Mutating a nanobody against a DUF1841 family protein

The target is a DUF1841 family protein from Pelagicoccus enzymogenes: MEENPRAKAAILEAVREQISSPESPYVGEHYKRLLDSGHDEQEVLELLGSVLAAEMWEISVQGRAFNEAQYIDRLAQLPDTSWMDEA

The starting nanobody, numbered sequentially along its chain, is: EVQLQASGGGLVQAGGSLRLSCAASRSISTFLLMGWYRQAPGKQRELVASIFKFGITIYPDSVKGRFAISRDNAENTVYLQMNSLKPEDTAVYYCNTIDPQLKEFWGQGTQVTVSS

The two are predicted to dock like this:
């Protein structure tokens, strides 16, 4: 099944903004951590993007506010994404 | 800082329509999510429409098919078209936006009152 390229591009653009922003320092920290552990940059961006995409989807589907603590926890688990399989 | 100004509320008879507007102080093309919420007295605030930067829209079942969210990037405005209004839609309606750092910005509410 093909990914939606507009959605992926928008998510990765937002990840790059998070990495460079002093308002989201934990994203930049995990970006560096994942690069230092041997992942290439494209893989790192896609891993970070999966956490952002999940948060945006949950905010909209559940009508909830941004859950920063959960967001940080999911970032810290990367490259493990098993939390995505829990329903 | 982002300022949001919601307008377009009012009194309308059941079955009627209203269009709410949410004007932003900067380009809305920079936001990841834009949404409309409502809160009736004694109830929790609830989402009524959400639109992603990439165009997908989400509605709860209570308004699906009756409400439509849209945006106009040139006008820096997000709209909520509300059709087939019911007395149960009576609430204060709020718009919000979420930027790439997931920072939330909220507008002041606009009252919608639907009489039977």
């Amino acid at each position: 099944m093909e990914e939606n390229p507009r959605a992926k591009a928008a998510i990765l653009e937002a990840v790059r903004e998070q990495i460079s922003s002093p308002e989201s320092p934990y994203v930049g920290e995990h970006y560096k951590r994942l690069l230092d552990s041997g992942h290439d940059e494209q893989e790192v961006l896609e891993l970070l993007g999966s956490v952002l995409a999940a948060e945006m989807w949950e905010i909209s589907v559940q009508g909830r506010a941004f859950n920063e603590a959960q967001y940080i926890d999911r970032l810290a688990q990367l490259p493990d994404t098993s939390w995505m399989d829990e329903a | 800082e982002v300022q949001l100004q919601a307008s377009g509320g009012g009194l309308v008879q059941a079955g009627g329509s209203l269009r709410l507007s949410c004007a932003a102080s900067r380009s809305i093309s920079t936001f990841l999510l834009m949404g409309w919420y409502r809160q009736a007295p004694g109830k929790q605030r609830e989402l009524v429409a959400s639109i992603f930067k990439f165009g997908i829209t989400i509605y709860p079942d209570s308004v699906k098919g009756r409400f439509a969210i849209s945006r106009d990037n040139a006008e820096n405005t997000v709209y909520l078209q509300m059709n087939s209004l019911k007395p149960e839609d009576t609430a204060v309606y709020y718009c919000n936006t979420i930027d790439p750092q997931l920072k939330e910005f909220w507008g002041q509410g606009t009252q919608v009152t639907v009489s039977s």

Every structure and outcome here is a computed prediction, with no binding measurement behind it.

Q: The starting design is our template. Its Leu32, in CDR1, touches target Ala14 and Met56, and its Lys103, in CDR3, forms a salt bridge with target Glu23. What happens with L32G and K103R together?

A: Predicted binding is greatly reduced, and the nanobody cannot be placed reliably. Arginine keeps the charge while glycine removes a whole hydrophobic side chain, so L32G is the likelier cause, though neither is tested alone.

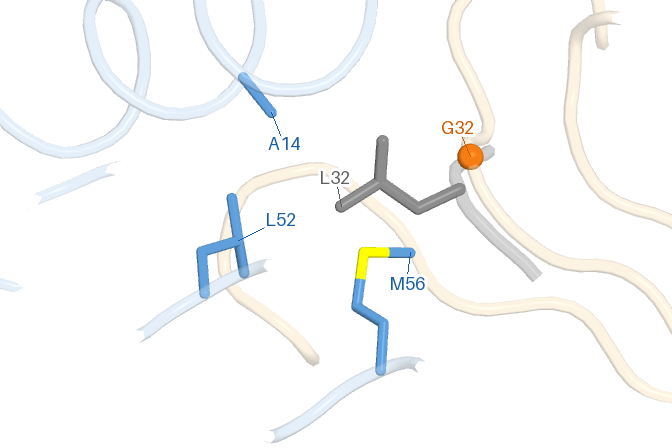
L32G near target Ala14, Leu52 and Met56, with the old side chain gray, the new residue orange and the target blue. These views use one predicted model apiece and draw its polar contacts as dashes; the text goes by what most predictions agree on, which may be fewer bonds.

Q: Binder Gln101, in CDR3, hydrogen-bonds to the backbone of target Glu17 and rests against Ser21. How does Q101V fare?

A: It scores below the template. Valine touches target Glu17, Gln18 and Glu23, but its side chain cannot hydrogen-bond, which may matter on this polar patch.

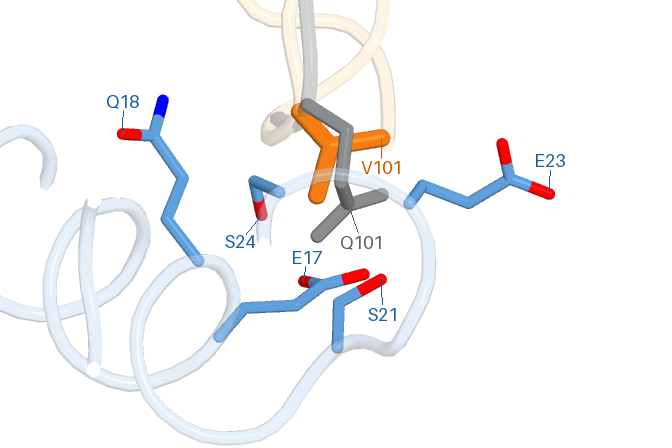
Q101V with target Glu17, Gln18, Ser21 and Glu23.

Q: Binder Leu33, in CDR1, lies against target Met56 and Ile59. What does L33I do?

A: It comes out ahead in the prediction and becomes the template. Isoleucine keeps both partners, while binder Phe54 gains target Ile11 and Met56, and binder Asp99 is no longer near the like charge of target Glu23. The benefit may come through these neighbors.

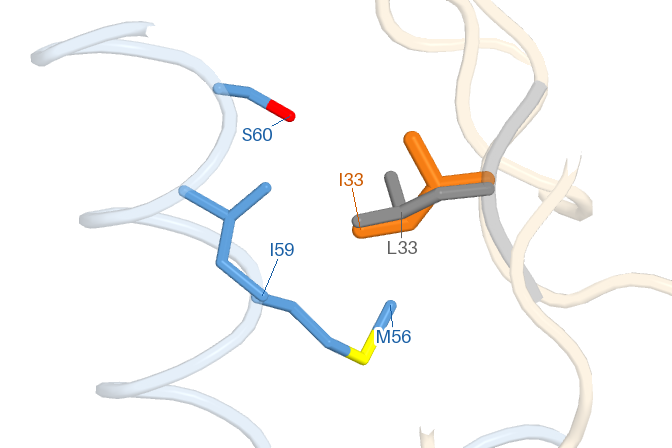
L33I with target Met56, Ile59 and Ser60.

Q: Binder Ile33 touches target Met56 and Ile59. Binder Gln101 now contacts target Gln18 and hydrogen-bonds to Ser21, Ser24 and the Glu17 backbone. What if we combine I33L with Q101S?

A: The pair is far inferior by the score. Serine keeps only the bond to target Ser21, and leucine only the Ile59 contact. Binder Phe54 trades target Ile11 and Met56 for Ala10. Both the shorter polar reach and the looser packing could contribute.

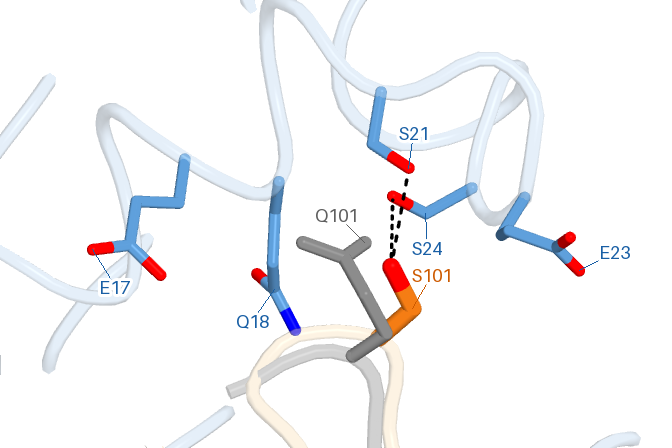
Q101S with target Glu17, Gln18, Ser21 and Ser24.

Q: Binder Phe52, in CDR2, sits against target Met56, Trp57 and Ser60. What would you expect from F52L?

A: It scores far below the template. Leucine only grazes target Ser60. Binder Ser50 loses its hydrogen bond to that serine, and binder Leu32 and Phe54 lose target Leu52 and Met56, respectively. The broad ring probably fills a space that leucine cannot.

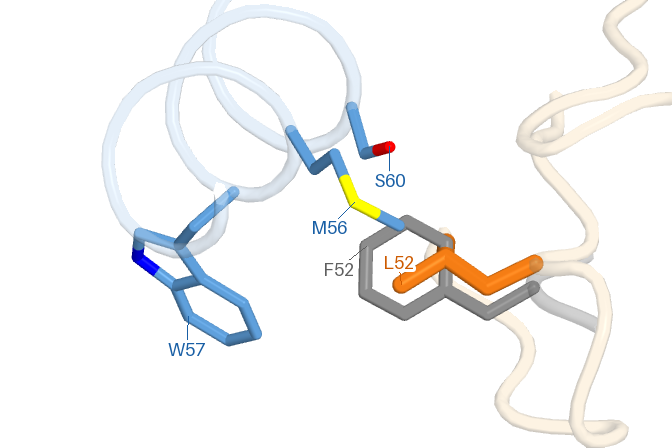
F52L with target Met56, Trp57 and Ser60.

Q: Binder Pro100, in CDR3, touches target Ala14 and Glu17, and its backbone hydrogen-bonds to Gln18. How does P100R compare?

A: Predicted binding is sharply reduced. Yet arginine keeps those contacts and adds salt bridges to target Glu13 and Glu17, so the contacts do not explain the result. Perhaps proline's rigidity holds the loop in shape.

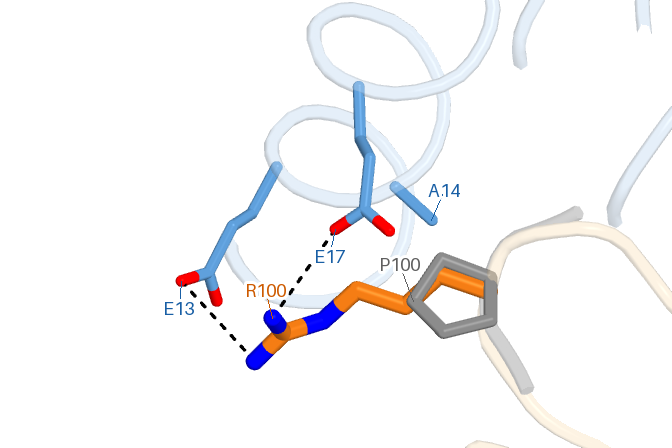
P100R with target Glu13, Ala14 and Glu17.

Q: Return to binder Ile33, against target Met56 and Ile59. What does I33M bring?

A: This step comes out far behind in the prediction. Methionine reaches the same partners, but binder Phe54 loses target Ile11, and binder Asp99 is again near target Glu23. A flexible, unbranched chain may support its surroundings less well than isoleucine.

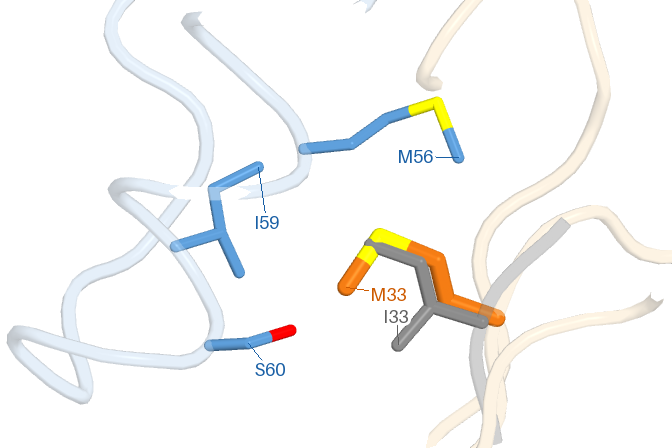
I33M with target Met56, Ile59 and Ser60.

Q: And what about F52I, where the binder's ring meets target Met56, Trp57 and Ser60?

A: By the score it is far inferior. Isoleucine retains only target Ser60, which binder Leu47 loses, and binder Phe54 parts from target Ile11 and Met56. Hydrophobicity alone seems insufficient here.

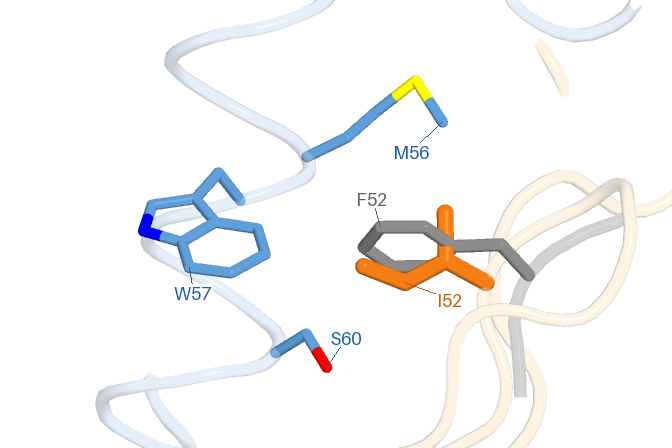
F52I with target Met56, Trp57 and Ser60.

Q: Binder Ile98, in CDR3, leans on target Ile59. What follows from I98L?

A: Predicted binding is improved, and Leu98 joins Ile33 in the template. Leucine only brushes target Ile59, and binder Asp99 moves near target Glu23, so the local contacts offer little explanation. Binder Leu102 does gain target Glu55, suggesting that the loop settles differently.

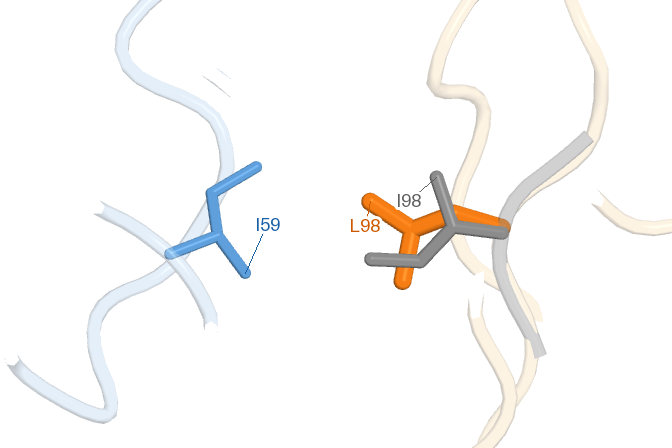
I98L with target Ile59.

Q: On this template, binder Phe52 still touches target Met56, Trp57 and Ser60. How does F52L do here?

A: It falls far behind in the prediction. Leucine holds only target Met56, and hydrogen bonds disappear from binder Ser50 to target Ser60 and from binder Glu104 to the target's Phe66 backbone. Lost coverage is again the likely reason.

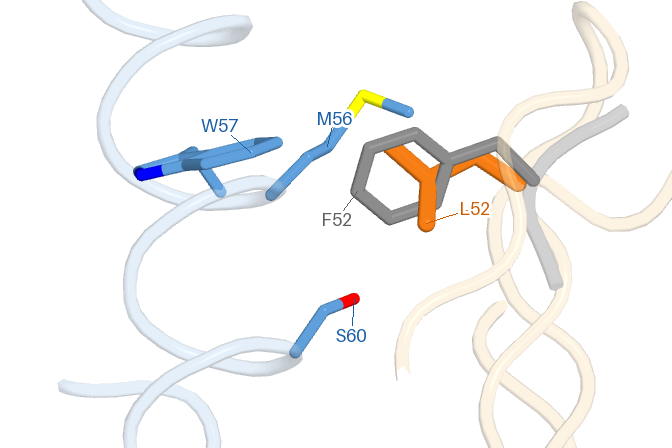
F52L beside target Met56, Trp57 and Ser60.

Q: In CDR3, binder Gln101 bonds to the target's Glu17 backbone and touches Ser21, while binder Leu102 meets target Leu52, Glu55, Phe66 and Tyr71. What do Q101V and L102F do together?

A: The pair is superior by the score, and both enter the template. Valine touches only target Gln18, while phenylalanine keeps leucine's partners and adds target Met56 and Ile59. Binder Asp99 leaves target Glu23, though binder Glu104 loses its hydrogen bond and binder Leu32 loses target Leu52. Since Q101V alone scores lower on the starting template, a ring filling this largely hydrophobic patch is the plausible gain, but L102F is not isolated.

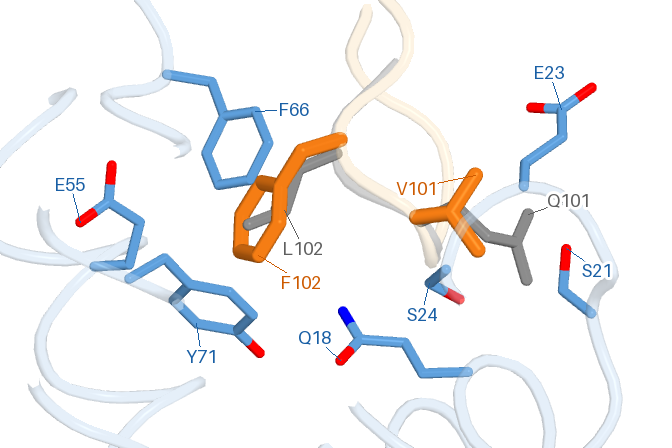
Q101V and L102F with target Gln18, Ser21, Glu55, Phe66 and Tyr71.

Q: Binder Leu98 makes only glancing contact with target Ile59. What happens if we go back with L98I?

A: Predicted binding is essentially unchanged, and the template keeps Leu98. Isoleucine restores fuller contact with target Ile59, and binder Glu104 gains target Ala65 and the Phe66 backbone bond. These extra contacts bring no evident advantage.

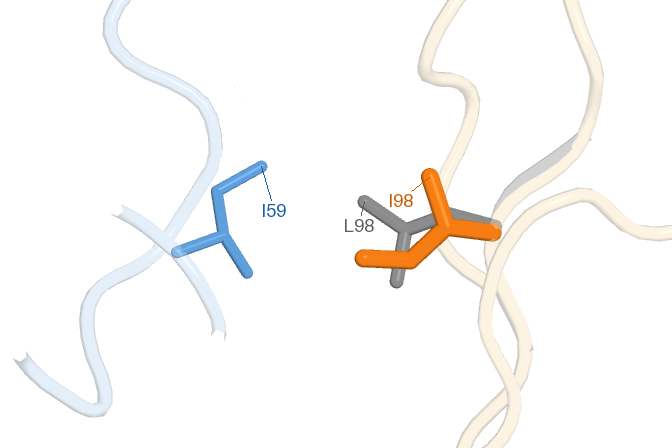
L98I with target Ile59.

Q: Binder Phe52 covers target Met56, Trp57 and Ser60, and binder Phe102 covers target Leu52, Glu55, Met56, Ile59, Phe66 and Tyr71. How do F52L and F102L fare together?

A: They score far below the template. Binder Leu52 keeps only target Met56, and binder Leu102 now meets target Gln18, Tyr26, Phe66 and Tyr71. The salt bridge from binder Lys53 to target Glu13 also goes. Both patches are probably underfilled, but this step cannot divide the blame.

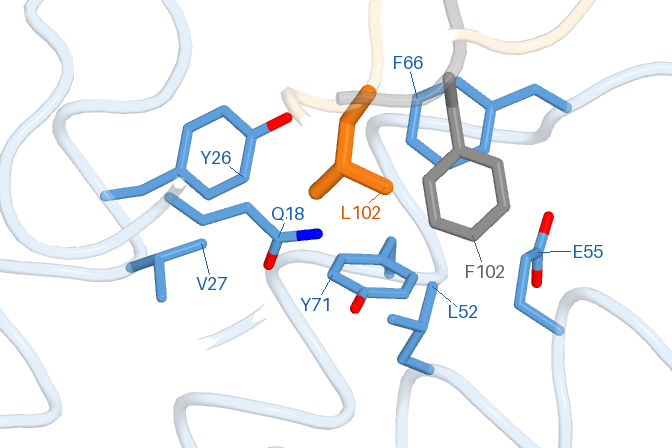
F102L with target Gln18, Tyr26, Leu52, Glu55, Phe66 and Tyr71.

Q: Suppose binder Phe102 stays, and F52L alone replaces the ring against target Met56, Trp57 and Ser60. What then?

A: Predicted binding is again greatly reduced. Leucine touches only target Met56, and binder Pro100 loses target Ala14. Every replacement tried at binder position 52 loses target Trp57, suggesting that this aromatic pairing matters.

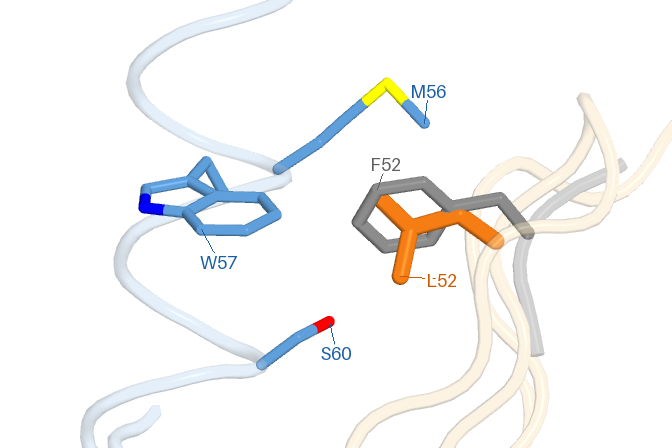
F52L near target Met56, Trp57 and Ser60.

Q: Binder Leu32 rests on target Ala14 and Met56. What does the mutation L32F do?

A: It is far inferior by the score, with no dependable binding arrangement to inspect. The ring may be too bulky for the space against the target's helices.

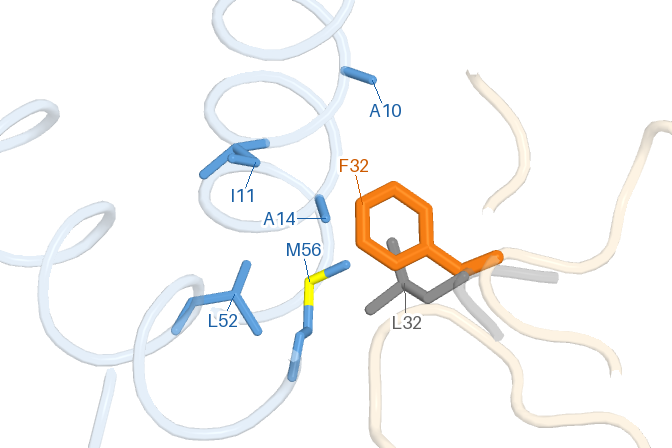
L32F with target Ala10, Ile11, Ala14, Leu52 and Met56.

Q: How about L32W, at the same contact with target Ala14 and Met56?

A: This too comes out far behind in the prediction, and its placement is uncertain. Together with the phenylalanine and, less cleanly, the glycine results, it suggests a space sized for leucine.

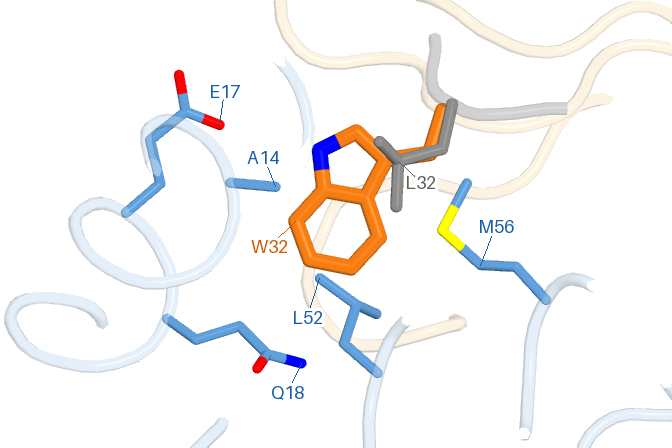
L32W with target Ala14, Glu17, Gln18, Leu52 and Met56.

Q: Binder Phe102 lies among target Leu52, Glu55, Met56, Ile59, Phe66 and Tyr71. What would F102I do?

A: It scores far below the template, and no trustworthy complex emerges. Isoleucine, shorter and branched near the backbone, probably cannot span this patch.

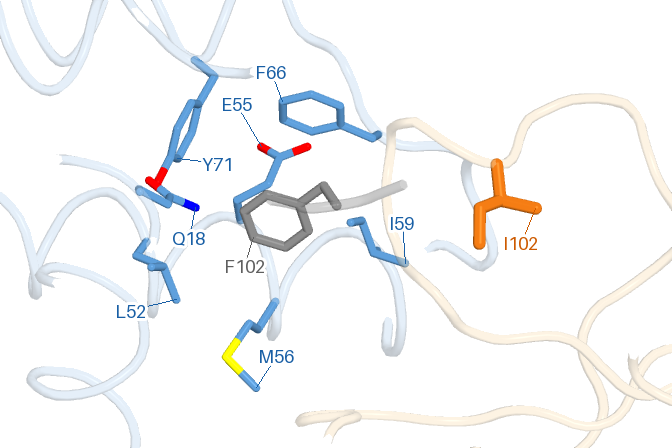
F102I laid onto the earlier design's pose, with target Leu52, Met56, Ile59, Phe66 and Tyr71.

Q: Take binder Phe102 in that same patch, and binder Leu32 against target Ala14 and Met56. What comes of F102Y with L32F?

A: Predicted binding is greatly reduced, and the contacts cannot be read with confidence. L32F alone causes a large drop, so we cannot judge tyrosine separately.

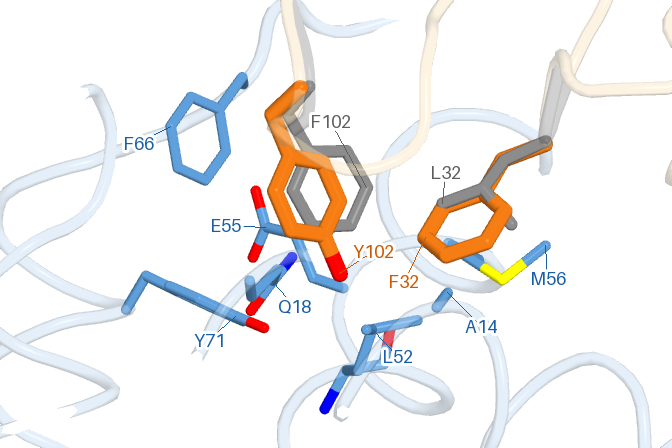
F102Y and L32F laid onto the earlier design's pose, with target Ala14, Leu52, Met56, Phe66 and Tyr71.

The best design carries L33I, I98L, Q101V and L102F, scores far above the start, and has a confidently predicted interface: EVQLQASGGGLVQAGGSLRLSCAASRSISTFLIMGWYRQAPGKQRELVASIFKFGITIYPDSVKGRFAISRDNAENTVYLQMNSLKPEDTAVYYCNTLDPVFKEFWGQGTQVTVSS

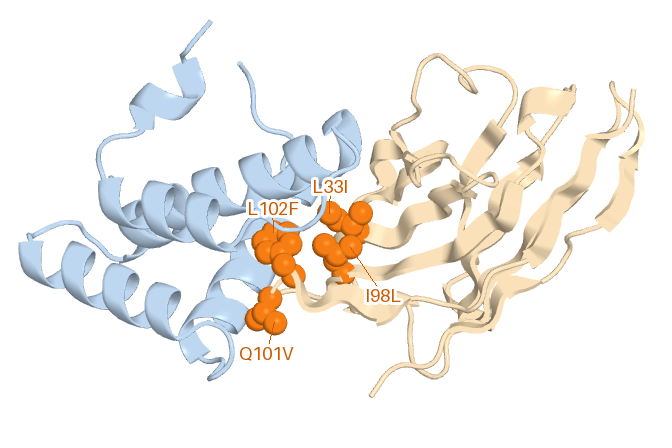
The final complex, with the target pale blue, the binder pale orange and side chains that differ from the start as orange spheres.

What, then, does this target want? The predictions favor close hydrophobic packing around its helix bearing Met56, Trp57 and Ile59. On the binder, that means phenylalanine at 52 and 102, leucine at 32 and isoleucine at 33, supported by the unmutated Leu47, Phe54 and Ile58. Polar links run from binder Ser50 to target Ser60, from binder Lys53 to target Glu13, and from the backbone of binder Pro100 to target Gln18. In the final setting, binder position 98 accepts leucine or isoleucine, while Val101 is favored only in combination with Phe102.

The predictions disfavor aliphatic replacements for the binder's rings at 52 and 102, aromatic bulk at 32, methionine at 33, and arginine in place of Pro100, even with the salt bridges it adds.